Target, an S-type pyocin family protein from Caulobacteraceae: MLTASRRETVDDKIARLYQRNGADFGAGSAEDYLDKVTAFTAKPPRDAETVKRPNGDTLIYQASTNTFAVVARDGTPRTMFKPTTGADYWAEQKTAAPRFGQRRQSTPTAG

Starting binder, a nanobody: QVQLQESGGGLVQPGGSLRLSCAASGFIDSPPPEYWVRQAPEKGLEWVSTILYKTGTKYYKDSVKGRFTVSRDNAKNTLYLQMNSLKPEDAAQYYCATFLYSGGGFKSYRGQGTQVTVSS

Here is the predicted structure of the unmutated complex.
Amino acid sequence: MLTASRRETVDDKIARLYQRNGADFGAGSAEDYLDKVTAFTAKPPRDAETVKRPNGDTLIYQASTNTFAVVARDGTPRTMFKPTTGADYWAEQKTAAPRFGQRRQSTPTAG
Amino acid sequence: QVQLQESGGGLVQPGGSLRLSCAASGFIDSPPPEYWVRQAPEKGLEWVSTILYKTGTKYYKDSVKGRFTVSRDNAKNTLYLQMNSLKPEDAAQYYCATFLYSGGGFKSYRGQGTQVTVSS
């Protein structure tokens, strides 16, 4: 966990994701990165695959550009990056998506 | 701080039209609101449309393409959603939203919403 006493917000995460991933998408600013994530997630390219998580998130992967993104049901971007393992990362995400956020339905872990 | 207020909702018959407005006030030179989302009874929030601040590029949920038009008046810092050929499935509380990059982070803002009801 962060040393600060607050949890990271979605807004803070997008700014941090710009610093990490913006150059891979040619983004010149955090606002430019957000626009690029929004464009990709609002109208995924025709060759992109999509799956949904139980929480309403949509996962999107375009193999031709090795681009992975997640968007919330309300349009809030969660992430966009180029996974190091490419299509293998996508395969893992597709397999995990139906059970996202679930455990063995026993006592929840702390936190 | 940014304040958003939606208006223009109401009751229409199927096939009718409504124009929603989203007025923003707050920071001078703040980007205008960019998103429309909606929430039907007992459902989660659902993205409807976006107009990008820098490019003006417009995006729509597939089920509203050709019927809804998003637009923005930059001088008034106001976002609009023209809704034509309304269907019962369009009935929902409609909200506008924006993301504002300030102080090293994005802040999200959403108004209180305006109700759209479609009934015969």
């Amino acid at each position: 966990m962060l040393t600060a006493s607050r949890r990271e917000t979605v807004d803070d995460k997008i700014a941090r994701l710009y610093q990490r991933n913006g150059a891979d998408f040619g983004a010149g600013s955090a606002e430019d990165y957000l626009d690029k994530v929004t464009a990709f997630t609002a109208k995924p390219p025709r060759d992109a695959e999509t799956v949904k998580r139980p929480n309403g998130d949509t996962l999107i992967y375009q193999a031709s550009t090795n681009t992975f993104a997640v968007v919330a049901r309300d349009g809030t971007p969660r992430t966009m990056f180029k996974p190091t393992t490419g299509a293998d990362y996508w395969a893992e995400q597709k397999t995990a998506a139906p059970r996202f956020g679930q455990r063995r339905q026993s006592t929840p872990t702390a936190g | 701080q940014v304040q958003l207020q939606e208006s223009g909702g109401g009751l229409v018959q199927p096939g009718g039209s409504l124009r929603l407005s989203c007025a923003a006030s707050g920071f001078i030179d703040s980007p205008p609101p960019e998103y429309w989302v909606r929430q039907a009874p007992e459902k989660g929030l659902e993205w409807v449309s976006t107009i990008l601040y820098k490019t003006g590029t417009k995006y729509y949920k597939d089920s509203v393409k050709g019927r809804f038009t998003v637009s923005r008046d930059n001088a008034k810092n106001t976002l609009y959603l023209q809704m034509n050929s309304l269907k019962p499935e369009d009935a929902a509380q409609y909200y506008c939203a924006t993301f504002l990059y300030s102080g090293g982070g994005f802040k999200s803002y959403r108004g209180q919403g305006t109700q759209v009801t479609v009934s015969s």

The target site combines hydrophobic helix residues (Ile14, Leu17, Leu34, Val37), acidic ones (Asp11, Glu31, Asp35), Thr38 and the stretch from Arg73 to Thr79. Initially, the binder's Phe99 and Phe106 meet target Leu34, its Leu52 and Tyr35 meet Thr38, and its Trp47 lies against Asp74 and Gly75.

Numbering is sequential along each chain, without an antibody scheme. All structures, and all judgements of whether binding rises, falls or holds, are computed rather than measured. Each candidate is made from the running best, initially the starting binder.

Is a candidate with leucine 52 to isoleucine and glycine 105 to tyrosine likely to gain or lose affinity?

Result: Likely neither; predicted affinity holds. In CDR2, the similarly hydrophobic Ile52 keeps leucine's contact with target Thr38. In CDR3, Tyr105 rests on target Asp11, whereas glycine only grazes Asp12 and Ala15. The pose shifts, and neither mutation is kept.

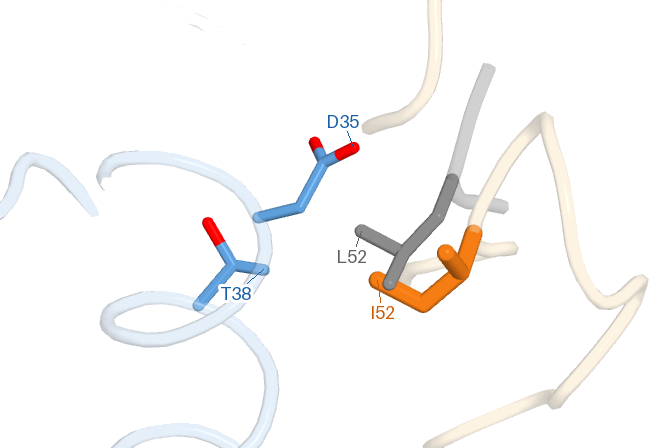
Leucine 52 to isoleucine, with the old side chain gray, the new one orange, and target Asp35 and Thr38 blue. Throughout, dashed lines are the polar contacts of just the one model drawn; the text goes by what most predictions agree on, which may be fewer bonds.

Does leucine 52 to glycine leave binding better or worse than in the running best?

Result: Worse, by prediction. Glycine has no side chain to cover target Thr38, which may explain the loss, but this candidate cannot be placed reliably on the target. Leu52 stays.

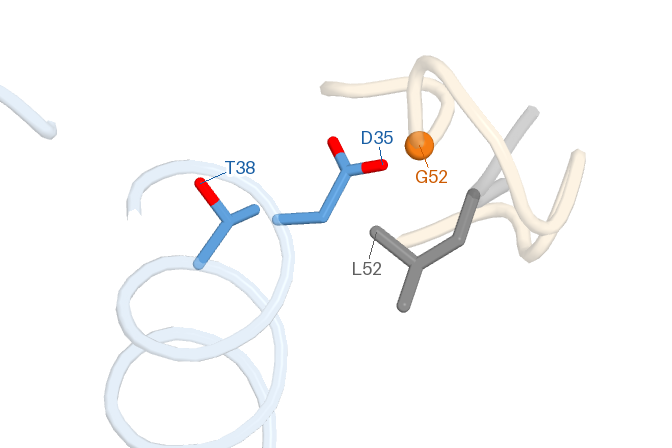
Leucine 52 to glycine, beside target Asp35 and Thr38.

What verdict would you give proline 31 to isoleucine with proline 32 to tyrosine?

Result: Favourable; predicted binding goes up greatly. Neither CDR1 proline holds a steady contact, nor does Ile31, but Tyr32 settles against target Ile14 and Leu34, a hydrophobic surface that plausibly suits its ring. The pose shifts, adding hydrogen bonds from binder Tyr35 to target Thr76 and, through backbone, from binder Tyr53 to target Asp35. The mutations share the credit, and both enter the running best.

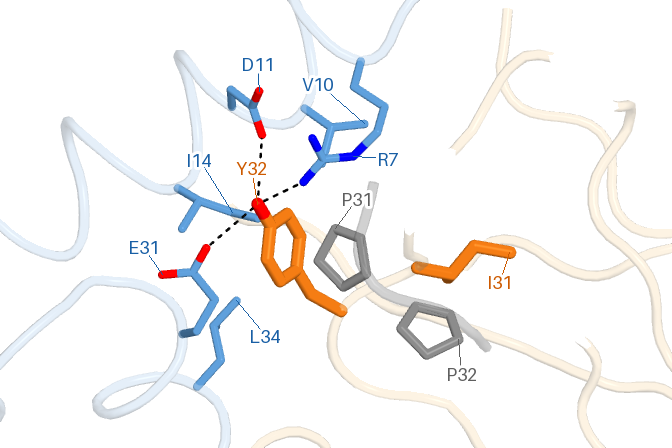
Proline 31 to isoleucine and proline 32 to tyrosine near target Ile14, Glu31 and Leu34, with the old binder laid onto the new pose.

Should phenylalanine 106 to leucine bind worse than the running best?

Result: Yes, it is predicted to bind far worse. The CDR3 ring touches target Leu17, Leu34, Val37, Pro77 and Arg78, while leucine misses Val37 and Arg78. This version of the binder may depend on the ring's reach, and Phe106 stays.

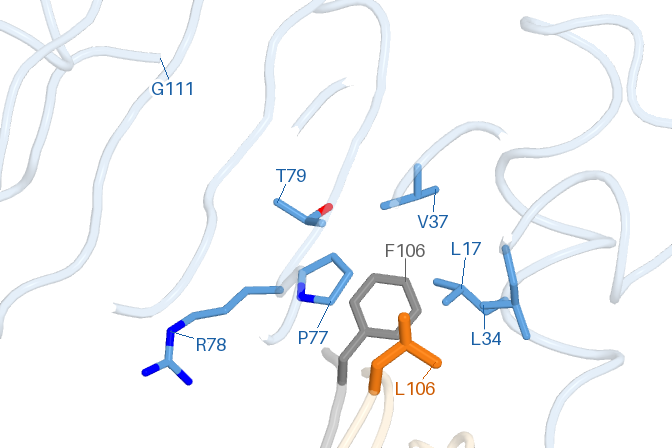
Phenylalanine 106 to leucine, among target Leu17, Leu34, Val37, Pro77 and Arg78.

Does tyrosine 53 to serine weaken or strengthen binding?

Result: It strengthens modelled binding. In CDR2, Ser53 preserves the packing against target Glu31 and the backbone hydrogen bond to Asp35, and adds a hydrogen bond to Glu31. A hydroxyl on a short side chain may fit this acidic patch more easily. Binder Pro33 also reaches target Thr38, although binder Asp29 now approaches the like-charged target Asp11. Ser53 is carried forward.

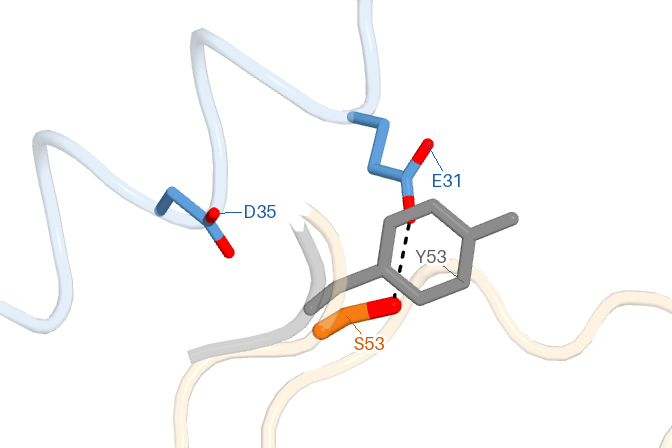
Tyrosine 53 to serine, beside target Glu31 and Asp35.

Is leucine 52 to isoleucine with serine 108 to leucine likely to gain or lose affinity?

Result: It is expected to lose affinity. Ile52 keeps target Thr38 but trades Asp35 for Ala39. As the pose shifts, CDR3 position 108 leaves target Thr76 for a backbone hydrogen bond to Asp11, and binder Ile31 loses its contacts with target Glu31 and Leu34. Either mutation could be responsible, and both are dropped.

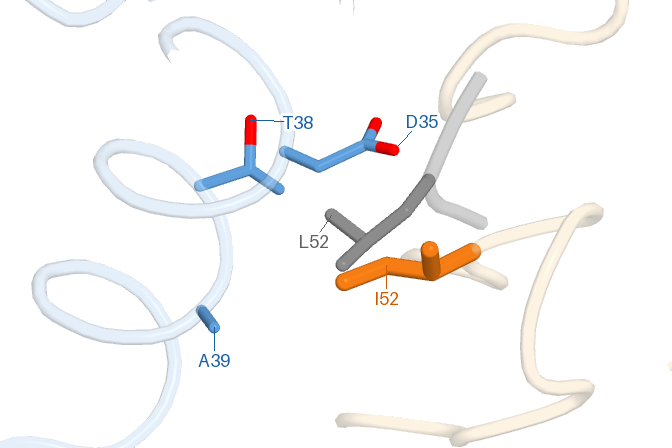
Leucine 52 to isoleucine, near target Asp35, Thr38 and Ala39.

Does leucine 100 to serine leave binding better or worse?

Result: Worse, as computed. Neither side chain steadily touches the target here, yet the pose moves and binder Tyr101 loses a hydrogen bond to target Arg20. Leu100 may help shape CDR3, and it stays.

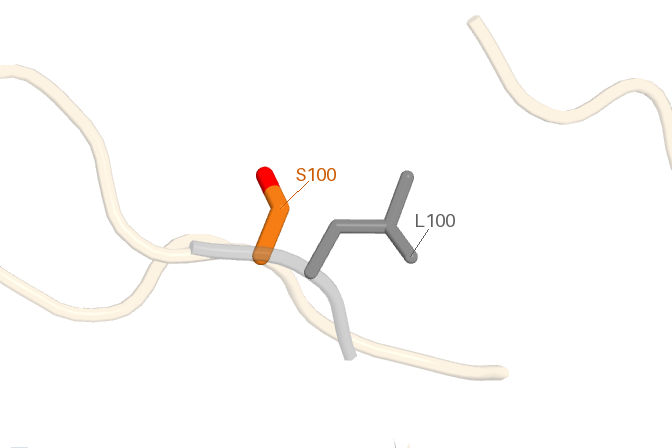
Leucine 100 to serine, with no target residue near enough to draw.

What verdict would you give aspartate 29 to phenylalanine?

Result: Favourable; predicted binding goes up. Phe29 finds no lasting contact, so the benefit may come from removing a negative charge near target Asp11. Binder Ile28 now packs against Asp11 and forms a backbone hydrogen bond with it, while binder Val2 meets target Val10. Despite some losses, including the hydrogen bond from Ser53 to target Glu31, this becomes the running best.

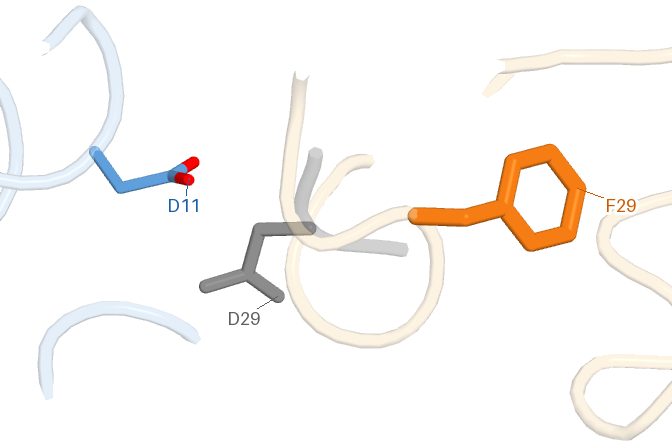
Aspartate 29 to phenylalanine, near target Asp11.

Should phenylalanine 27 to arginine bind worse than the running best?

Result: Yes, it is predicted to bind worse. Phe27 in CDR1 only brushes target Val10 and Asp11, and arginine makes no stable contact despite the nearby acid. Binder Val2 and Ile28 let go of those same residues, suggesting that the ring supports its neighbours. Phe27 stays.

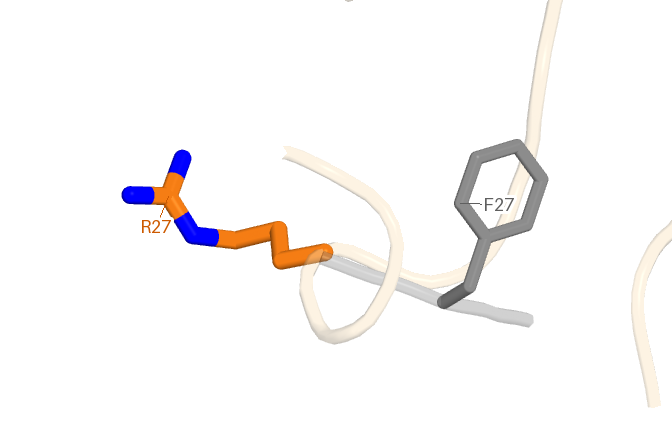
Phenylalanine 27 to arginine, with the old binder laid onto the new pose and no target residue within drawing range.

Does threonine 50 to serine with phenylalanine 99 to methionine weaken or strengthen binding?

Result: Neither; computed binding is steady. Position 50 skims target Thr38 either way. Met99 keeps target Leu34 and Pro77 and exchanges Thr38 for Val37, so a flexible hydrophobic chain appears able to replace this ring. Neither mutation is kept.

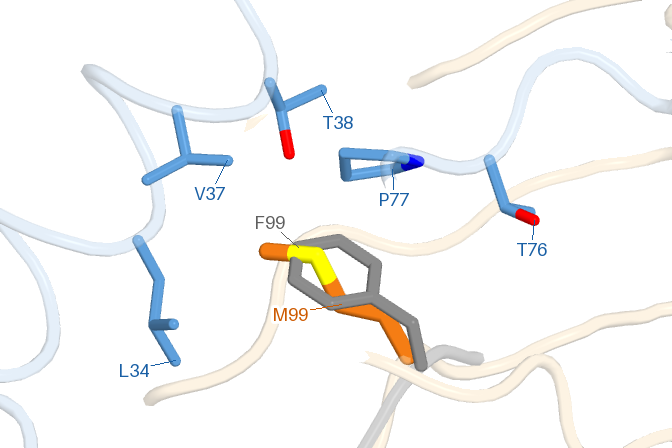
Phenylalanine 99 to methionine, among target Leu34, Val37, Thr38 and Pro77.

Is leucine 52 to tryptophan with tyrosine 59 to isoleucine likely to gain or lose affinity?

Result: A large loss is predicted. The pose shifts, taking position 52 from target Asp35 and Thr38 to Asp11, Glu31 and Leu34. Position 59 gives up target Ala39, Ala42 and Lys43 and merely grazes Glu31 and Asp35. Tryptophan's bulk, the missing tyrosine or both may dislodge CDR2. The running best stands.

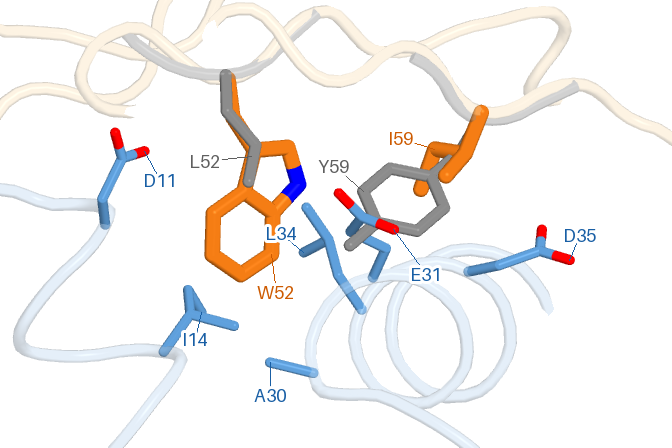
Leucine 52 to tryptophan and tyrosine 59 to isoleucine near target Asp11, Glu31, Leu34 and Asp35, with the old binder laid onto the new pose.

Does serine 53 to proline leave binding better or worse?

Result: Far worse, by prediction. Serine lies against target Glu31 and hydrogen-bonds to Asp35 through both backbone and side chain, whereas proline hardly reaches Asp35. Proline lacks both a hydroxyl and a backbone amide hydrogen, which probably explains the loss. Ser53 stays.

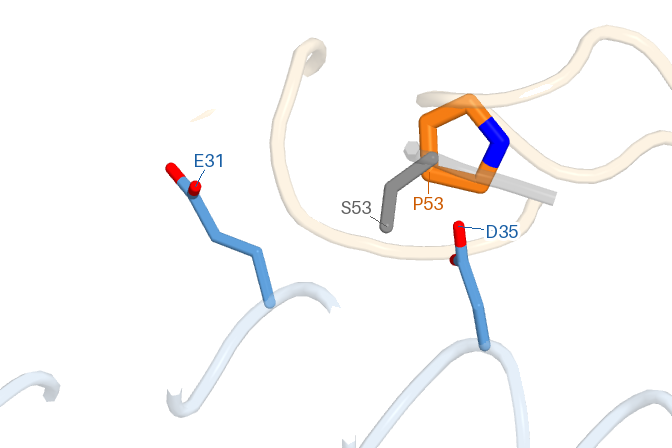
Serine 53 to proline, beside target Glu31 and Asp35.

What verdict would you give leucine 52 to arginine with glycine 104 to asparagine?

Result: Unfavourable; modelled binding falls sharply. Arg52 forms a salt bridge with target Asp35 but leaves Thr38, and binder Lys54 and Thr55 lose their backbone hydrogen bonds to Asp35. The charge pair may cost more than it supplies. Position 104 has no steady contact either way, though replacing glycine could strain CDR3. Both mutations are dropped.

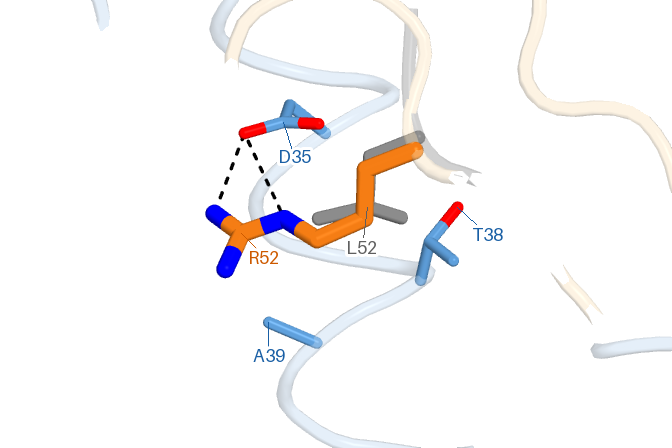
Leucine 52 to arginine, near target Asp35, Thr38 and Ala39.

Should tyrosine 59 to leucine with tyrosine 101 to lysine bind worse than the running best?

Result: Yes, it is expected to bind far worse. Leu59 only skims target Ala39, Ala42 and Lys43, where tyrosine packs closely. Lys101 retains target Ile14 but loses Leu17. Both surfaces may prefer a broad ring, although the effects cannot be separated. Both tyrosines stay.

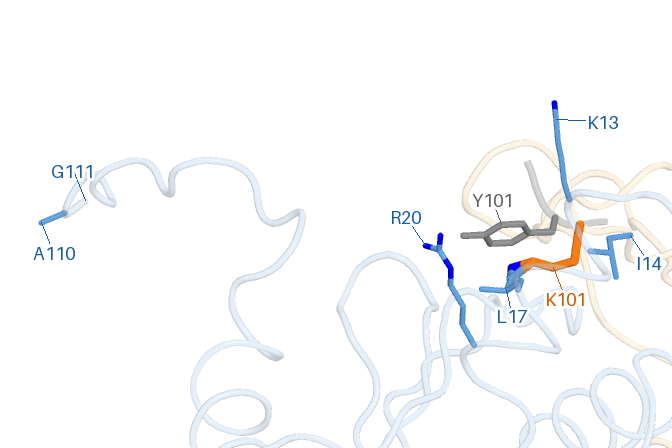
Tyrosine 101 to lysine, near target Lys13, Ile14, Leu17 and Arg20.

Does tyrosine 101 to phenylalanine with phenylalanine 106 to leucine weaken or strengthen binding?

Result: It greatly weakens predicted binding. In a shifted pose, Phe101 keeps target Ile14 but trades Leu17 for Ala15, Ala30 and Glu31. Position 106 abandons its hydrophobic patch and its backbone hydrogen bond with target Arg78, moving to Asp11 and Ile14. The pair seems to unseat CDR3 and is not kept.

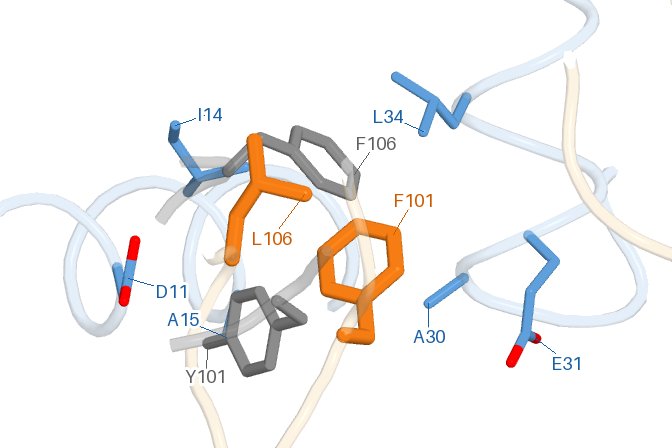
Tyrosine 101 to phenylalanine and phenylalanine 106 to leucine near target Asp11, Ile14, Ala30 and Glu31, with the old binder laid onto the new pose.

Is phenylalanine 106 to leucine alone, now alongside Ser53 and Phe29, likely to gain or lose affinity?

Result: Likely neither; computed affinity holds. Leu106 keeps target Pro77 and Arg78 but loses Leu17, Leu34, Val37 and the backbone hydrogen bond. Elsewhere, binder Tyr101 gains target Lys13, and binder Ser108 hydrogen-bonds to target Asp74. The contacts do not clearly explain why this mutation is tolerated here yet costly in the earlier background. Phe106 stays.

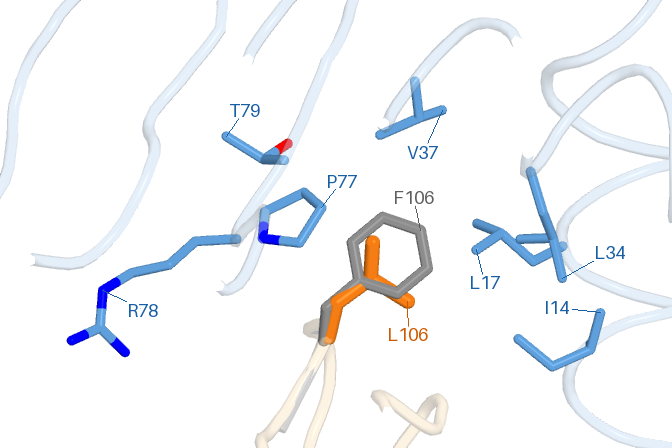
Phenylalanine 106 to leucine, with target Leu17, Leu34, Val37, Pro77 and Arg78.

The overall best carries aspartate 29 to phenylalanine, proline 31 to isoleucine, proline 32 to tyrosine and tyrosine 53 to serine. It is predicted to bind far better than the start, with a confidently modelled interface.

Its sequence: QVQLQESGGGLVQPGGSLRLSCAASGFIFSIYPEYWVRQAPEKGLEWVSTILSKTGTKYYKDSVKGRFTVSRDNAKNTLYLQMNSLKPEDAAQYYCATFLYSGGGFKSYRGQGTQVTVSS

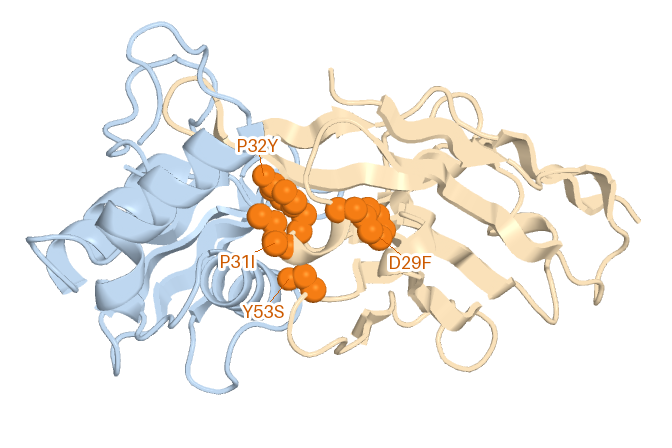
The final complex, with the target pale blue, the binder pale orange and side chains that differ from the start as orange spheres.

The predictions favour a binder that covers the target's Ile14, Leu17, Leu34 and Pro77 with aromatic or hydrophobic side chains. These come from Tyr32, introduced together with Ile31, and from Phe99, Tyr101 and Phe106. Methionine appears acceptable at 99, while phenylalanine is safer than leucine at 106. In CDR2, they favour Leu52 against target Thr38, Tyr59 across target Ala39, Ala42 and Lys43, and a small hydrogen-bond donor at 53, with binder positions 53 to 55 making backbone hydrogen bonds to target Asp35. Binder Phe27 and Leu100 are worth retaining despite little direct contact.

The predictions disfavour an acidic residue at binder position 29 near target Asp11, proline at 53 and glycine at 52. On the less certain evidence of paired mutations, they also disfavour tryptophan or arginine at 52 and replacing the tyrosines at 59 and 101. Although the site is rich in acids, no candidate that introduces arginine or lysine improves predicted binding.